Student: The target is a DUF3219 domain-containing protein from Bacillaceae: MSEQVIINGYTIETESLNERKAPETNQLILELQFKVKHEDYHEVTTLLYKNDFTVEVPTRGIKCNANISNYSTSVTNLYEKDSVGTFKLELIEK

The starting antibody Fv is: VH: EVQLVQSGAEVKKPGSSVKVSCKASGGTFSRYPFSWVRQAPGQGLEWMGAIYPVLDKTNYAQKFQGRVTITADESTSTAYMELSSLRSEDTAVYYCARDSDGPMFLDYWGQGTLVTVSS VL: NFMLTQPHSVSESPGKTVTISCTRSSGNTGNFNIQWYQQRPGSAPTTVIYENNNRLSGVPDRFSGSIDSSSNSASLTISGLKTEDEADYYCQSFDMKDGIWIFGGGTKLTVL

Co-folded model of the target and the binder:
């Protein structure tokens, strides 16, 4: 059963979700990995470019404001319409 | 096939402005961010700014803040970069480039527009 | 913001292997995400590698990318060098904090 992360009202079904604290500032850090279908790449990327989020993780009782601290994808067939990318996202509490 | 075709070379006097166009074809213009990158003779690539049409948002490199204006016209599928208060060090080739979806990189580049600033 | 530093030039003979480095300035945490662009003389740049190690479609597999988190650096490796590989190579990353694109200074590759 996947955990959901909700970013500005956009719901992500995660493959993995890890939380930790930044060592010097004690800010919450959420590390998530999720699949995105090719037809959804644009919507997800547009969301990420906002880089100003309200983040909720209902299963963990988390609600915070956050920015992106790290972002990467694993998309080897970038332009194929049936492709599914793996997106990795690190969010850090403001 | 996505193509970015830029306006022709320009010669400008110091203190004037230049506006370079970048017409996109072969794809959906309104959904993609566009960056402007310049290259002075013998120098490296320098990012100037980007427009995110869906977000109605522009970001500029600090060096160009106040002198650069980036706009887009969805009806003509054309992005524009205007640089004001031109100086001789603004002599460069100016490129437009399109951001990809998913990964964040510049996947298509225009052919470049030479702007020469001389008295 | 951070800076990306590349060697000014590298050279190597046809058939050999060259590595071009890209080092991110200190003060940044976490993994970084590096793109590599090739620019042949008189031409616009083209993408070779995106996201550290993914070749864009049509790029020969003798081009490869890697990162080394311990040294805060990335590398573009070109094996089996051909004269057509003679070009300028730029690394690039995106600064998510400020929403800006950062290029390295570029490396001129000469194939002798």
């Amino acid at each position: 059963m996947s955990e959901q992360v909700i970013i500005n009202g956009y719901t992500i079904e995660t493959e993995s979700l890890n939380e930790r604290k930044a060592p010097e500032t004690n800010q919450l850090i959420l590390e998530l990995q999720f699949k995105v279908k090719h037809e959804d790449y644009h919507e997800v990327t547009t969301l990420l470019y906002k880089n100003d989020f309200t983040v909720e993780v209902p299963t963990r009782g988390i609600k915070c404001n956050a920015n992106i601290s790290n972002y990467s994808t694993s998309v080897t067939n970038l332009y194929e319409k049936d492709s599914v990318g793996t997106f990795k996202l690190e969010l850090i509490e403001k | 096939e996505v193509q970015l075709v830029q306006s022709g070379a320009e010669v400008k006097k110091p203190g004037s402005s230049v506006k370079v166009s970048c017409k996109a074809s072969g794809g959906t213009f309104s959904r993609y961010p566009f960056s402007w990158v310049r290259q002075a003779p013998g120098q490296g690539l320098e990012w100037m700014g980007a427009i995110y049409p869906v977000l109605d948002k522009t970001n500029y490199a600090q060096k160009f803040q106040g002198r650069v204006t980036i706009t887009a016209d969805e009806s003509t599928s054309t992005a524009y970069m205007e640089l004001s208060s031109l100086r001789s060090e603004d002599t460069a080739v100016y490129y437009c480039a399109r951001d990809s979806d998913g990964p964040m990189f510049l996947d298509y580049w225009g052919q470049g527009t030479l702007v020469t600033v001389s008295s | 913001n951070f800076m990306l530093t590349q060697p000014h030039s590298v050279s190597e003979s046809p058939g050999k292997t060259v590595t071009i480095s890209c080092t991110r300035s200190s003060g940044n945490t976490g993994n970084f995400n590096i793109q590599w662009y090739q620019q042949r003389p008189g031409s616009a740049p083209t993408t070779v590698i995106y996201e550290n190690n993914n070749r864009l479609s049509g790029v020969p597999d003798r081009f490869s990318g890697s990162i080394d988190s311990s040294s805060n650096s990335a590398s573009l490796t070109i094996s089996g060098l051909k004269t057509e590989d003679e070009a300028d190579y730029y690394c690039q990353s995106f600064d998510m904090k400020d929403g800006i694109w950062i290029f390295g200074g570029g490396t001129k590759l000469t194939v002798l």

Tutor: All the structures and outcomes here are computed predictions, so real binding may differ.

Student: Numbering sequentially along the heavy chain (HC) and light chain (LC), what does LC Glu51 to Asp do?

Tutor: Predicted affinity is far lower than for the starting design, our template. Glu51, in CDR-L2, rests against target Thr73 and hydrogen-bonds to its backbone and side chain. The variant has no reliable pose. Asp keeps the charge but is one carbon shorter, so it may fail to reach.

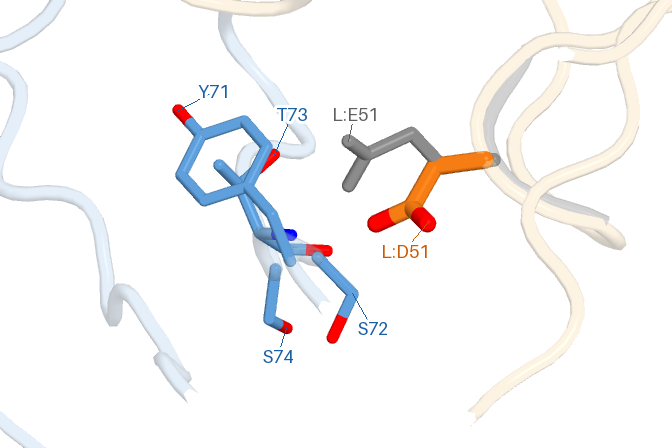
LC Glu51 to Asp, overlaid on the template pose, with the old side chain gray, the new one orange and target Tyr71, Ser72, Thr73 and Ser74 blue. Throughout, dashed lines are the polar contacts of just the one model drawn; the text follows the consensus of the predictions, so the two can differ.

Student: What about HC Asp99 to Thr with HC Gly102 to Asn?

Tutor: That gives much lower predicted affinity. In CDR-H3, Asp99 hydrogen-bonds to target Tyr49, and the Gly102 backbone to target Thr45 and Tyr71. Removing the carboxylate or restricting the backbone could disturb these bonds, but the variant's placement is too uncertain to tell.

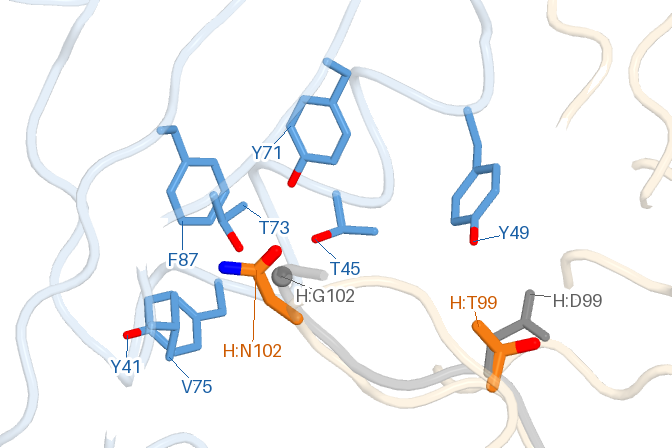
HC Asp99 to Thr and Gly102 to Asn, overlaid on the template pose near target Thr45, Tyr49 and Tyr71.

Student: And HC Phe105 to Tyr?

Tutor: Predicted affinity is again far lower. Phe105, in CDR-H3, lies against target Leu78. An added hydroxyl may be costly in that nonpolar contact, though there is no dependable pose to confirm it.

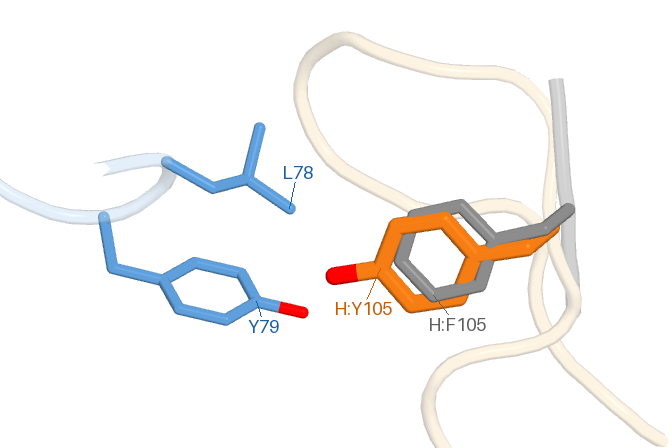
HC Phe105 to Tyr, overlaid on the template pose beside target Leu78 and Tyr79.

Student: How does HC Ser100 to Arg fare with LC Tyr50 to Arg?

Tutor: The pair has far lower predicted affinity. Ser100 only grazes target Thr45, while Tyr50, a framework residue, hydrogen-bonds to the backbone of target Val75. Two long, charged side chains may be hard to accommodate, but their contacts are unresolved and neither can be singled out.

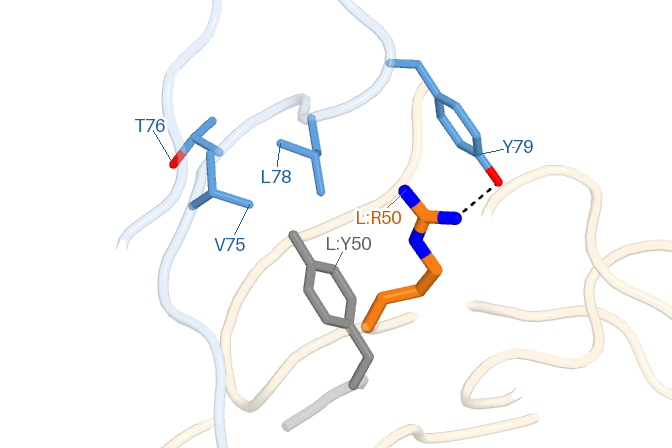
LC Tyr50 to Arg, with target Val75, Thr76, Leu78 and Tyr79.

Student: What happens with HC Pro103 to Gly and LC Trp101 to His?

Tutor: Predicted affinity comes out much lower. In the template, Pro103 nestles against target Val75 and Leu78, and Trp101 brushes target Tyr49. The variant cannot be placed reliably. Both changes remove nonpolar surface, and glycine may also loosen CDR-H3.

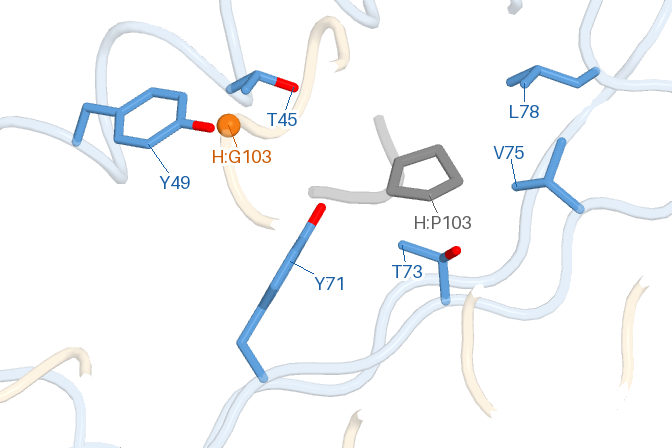
HC Pro103 to Gly, overlaid on the template pose near target Tyr71, Val75 and Leu78.

Student: And LC Tyr50 to Glu alone?

Tutor: Far lower predicted affinity, with no trustworthy pose. Tyrosine's hydroxyl can donate a hydrogen bond to a backbone carbonyl, plausibly its role at target Val75. Charged glutamate cannot, and like the earlier arginine it lacks the ring that may position that bond.

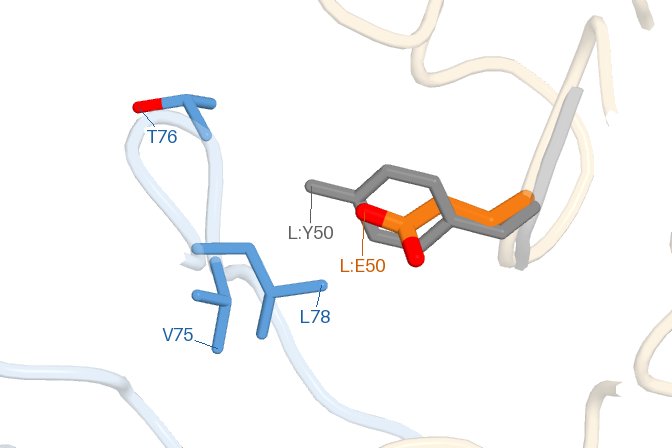
LC Tyr50 to Glu, overlaid on the template pose beside target Val75, Thr76 and Leu78.

Student: What of HC Gly102 to Gln with LC Asn33 to Ser?

Tutor: Here too, predicted affinity is much lower. Both template residues hydrogen-bond to target Tyr71, with Asn33 reaching its backbone from CDR-L1. Glutamine might reshape CDR-H3 and serine might fall short, but the new arrangement is uncertain.

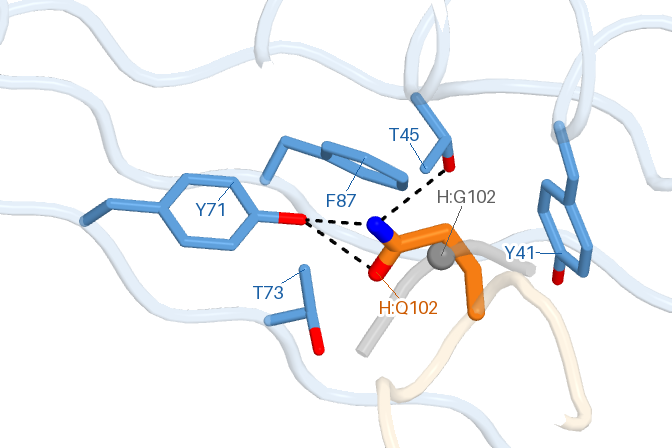
HC Gly102 to Gln, with target Tyr41, Thr45, Tyr71, Thr73 and Phe87.

Student: What does HC Phe34 to Ile do?

Tutor: Predicted affinity is higher, and this variant becomes the template. Neither residue at this CDR-H1 position keeps a steady contact with the target, so contacts do not explain the gain. An effect on the antibody's internal packing is possible.

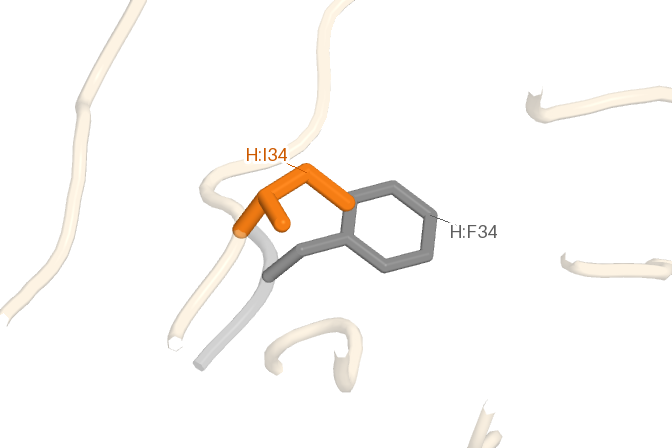
HC Phe34 to Ile, with no target residue near enough to draw.

Student: How about HC Pro103 to Ala with LC Phe32 to Tyr?

Tutor: Against the new template, predicted affinity is lower. Alanine gives up proline's packing with target Val75 and Leu78, and only skims target Thr45, Tyr71 and Thr73. Neither LC residue steadily touches the target. Elsewhere, HC Tyr32, Pro33 and Asp101 lose their packing with target His42, Tyr49 and Tyr41, respectively. Proline may brace the wider interface, though the LC change could contribute.

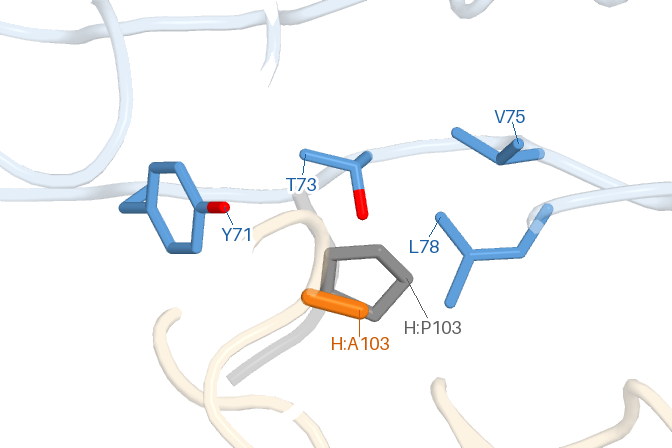
HC Pro103 to Ala, with target Tyr71, Thr73, Val75 and Leu78.

Student: And LC Met96 to Phe with LC Gly99 to Leu?

Tutor: Together they give higher predicted affinity, and both CDR-L3 changes join the template. Phe96 keeps methionine's contacts with target Ile68 and Tyr71, and its backbone recovers a hydrogen bond to target Asn51 seen in the starting design. Leu99 lightly touches target Tyr49 and Asn51, where glycine has no steady contact, and HC Met104 now reaches target Leu48. Fuller nonpolar packing probably helps, but the credit cannot be divided.

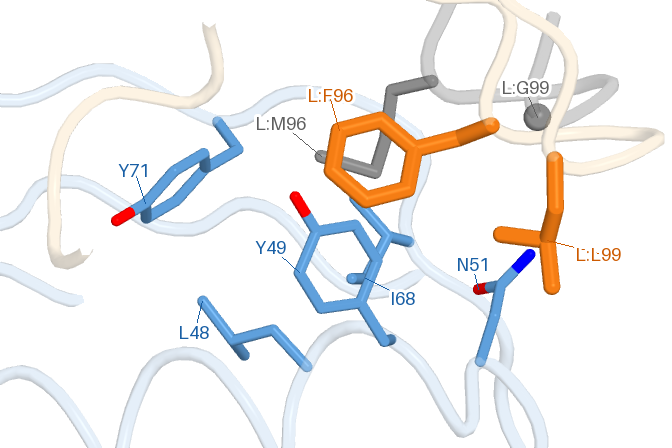
LC Met96 to Phe and Gly99 to Leu, with target Leu48, Tyr49, Asn51, Ile68 and Tyr71.

Student: What follows from LC Asn31 to Tyr with LC Phe96 to Ser?

Tutor: Much lower predicted affinity. Asn31 sits against target Asn70, hydrogen-bonding to it and to the backbone of target Tyr71. Tyrosine may be too bulky to reproduce that, while serine offers little to cover target Ile68 and Tyr71. Without a reliable pose, both remain inferences.

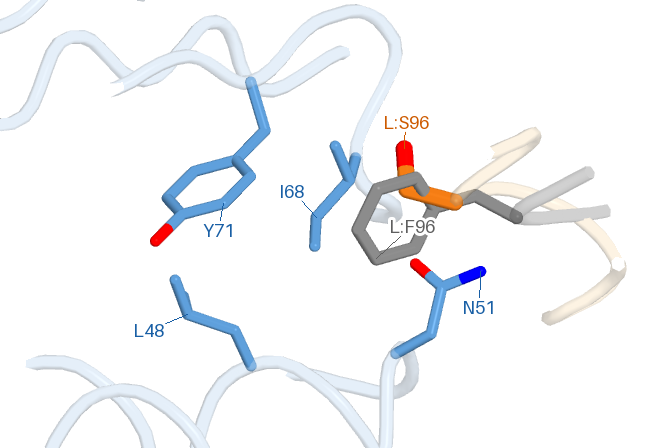
LC Phe96 to Ser, with target Leu48, Asn51, Ile68 and Tyr71.

Student: How do HC Ser100 to Gln and HC Pro103 to Ser fare?

Tutor: Predicted affinity is far lower, and the binding geometry is unclear. Glutamine adds bulk where serine just grazes target Thr45, and a small polar residue replaces the ring lying against target Val75 and Leu78. Losing proline is a plausible cause, consistent with its earlier replacements, but none isolates it.

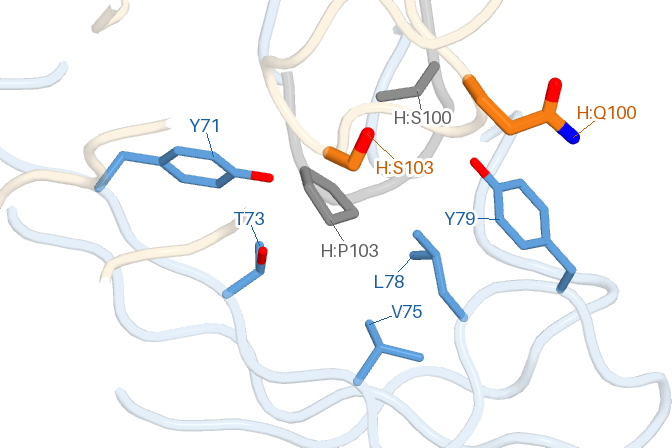
HC Ser100 to Gln and Pro103 to Ser, with target Tyr71, Thr73, Val75, Leu78 and Tyr79.

Student: What about HC Asp101 to Ser with HC Gly102 to Arg?

Tutor: This variant has lower predicted affinity. Ser101 still meets target His42 but loses aspartate's hydrogen bond to it and its packing with target Tyr41, while its backbone bonds to target Thr45. Arg102 leans on target Tyr41, without glycine's backbone bonds to target Thr45 and Tyr71.

LC Asn33 gains contacts with target Ser72 and Thr73, but HC Val54 leaves target Thr46, and HC Pro103 leaves target Val75 and Leu78. A large residue can apparently fit at HC position 102, here within a less favorable arrangement.

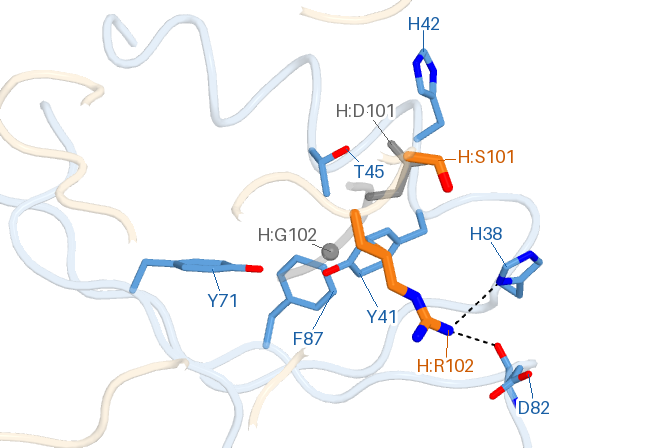
HC Asp101 to Ser and Gly102 to Arg, near target Tyr41, His42, Thr45 and Tyr71.

Student: And HC Tyr52 to Phe with HC Leu55 to Trp?

Tutor: Predicted affinity is higher, so the template takes both CDR-H2 changes. Phe52 still lies against target Tyr49, suggesting that contact needs no hydroxyl. Trp55 keeps leucine's packing with target Thr46, Tyr49 and Lys50 and adds a hydrogen bond to the Thr46 backbone, which its indole NH can donate. HC Asp99 and LC Trp101 also gain packing with target Tyr49. The new bond and snugger fit may explain the gain, though neither change appears alone.

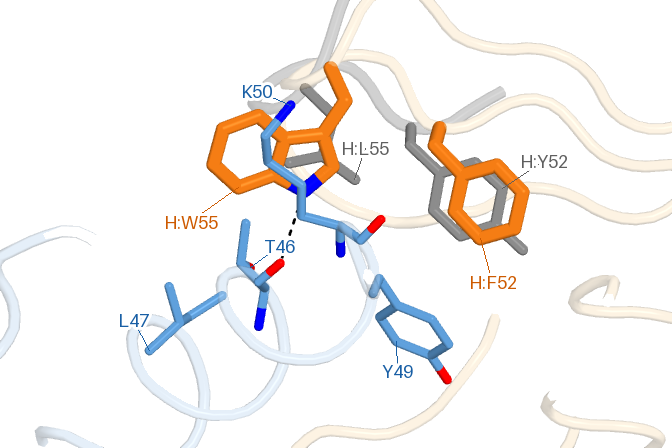
HC Tyr52 to Phe and Leu55 to Trp, with target Thr46, Leu47, Tyr49 and Lys50.

Student: What does LC Trp101 to Tyr do?

Tutor: It leaves predicted affinity lower. Tryptophan now rests against target Tyr49, which tyrosine hardly reaches, and HC Lys57 loses its hydrogen bond to that target residue's backbone. The larger ring system seems to fill this space better.

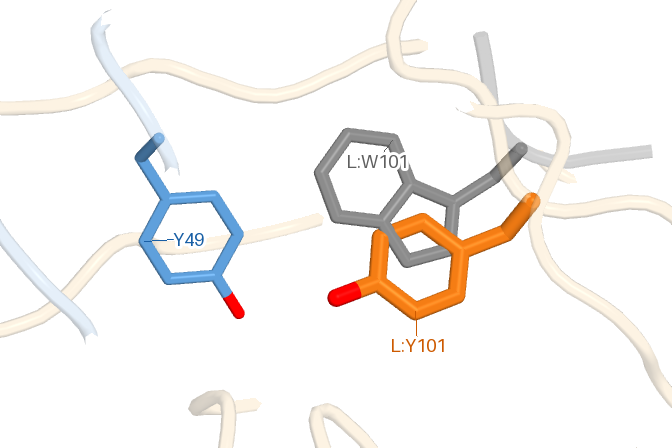
LC Trp101 to Tyr, beside target Tyr49.

Student: Which design is best overall?

Tutor: The one carrying HC Phe34 to Ile, Tyr52 to Phe and Leu55 to Trp, plus LC Met96 to Phe and Gly99 to Leu. Its predicted affinity is far higher than the starting design's, and its interface is modelled with confidence.

Its sequence is: VH: EVQLVQSGAEVKKPGSSVKVSCKASGGTFSRYPISWVRQAPGQGLEWMGAIFPVWDKTNYAQKFQGRVTITADESTSTAYMELSSLRSEDTAVYYCARDSDGPMFLDYWGQGTLVTVSS VL: NFMLTQPHSVSESPGKTVTISCTRSSGNTGNFNIQWYQQRPGSAPTTVIYENNNRLSGVPDRFSGSIDSSSNSASLTISGLKTEDEADYYCQSFDFKDLIWIFGGGTKLTVL

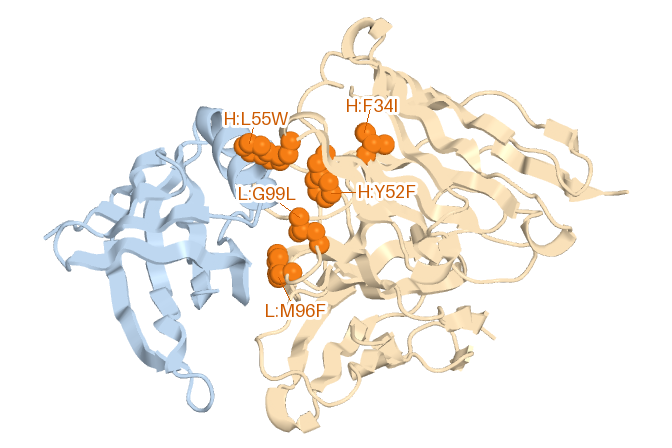
The final complex, with the target pale blue, the antibody pale orange and side chains that differ from the start as orange spheres.

Student: So what does this target want from a binder?

Tutor: The predictions favor enclosing target Tyr49 in large, mostly nonpolar side chains: HC Phe52, Trp55 and Met104, and LC Leu99 and Trp101, with HC Asp99 supplying a hydrogen bond. They also favor LC Phe96 over target Ile68 and Tyr71, and HC Ile34 away from the contact surface.

In CDR-H3, they favor keeping HC Asp101 against target His42, HC Gly102 for backbone bonds, and HC Pro103 and Phe105 on the nonpolar patch around target Leu78, although only Phe105 is changed alone. Along the target backbone, they favor the reach of LC Glu51 at Thr73 and the aromatic hydrogen-bond donor LC Tyr50 at Val75.

They disfavor charge at LC position 50, and even mild-looking swaps that shorten LC Glu51, add a hydroxyl to HC Phe105 or shrink LC Trp101.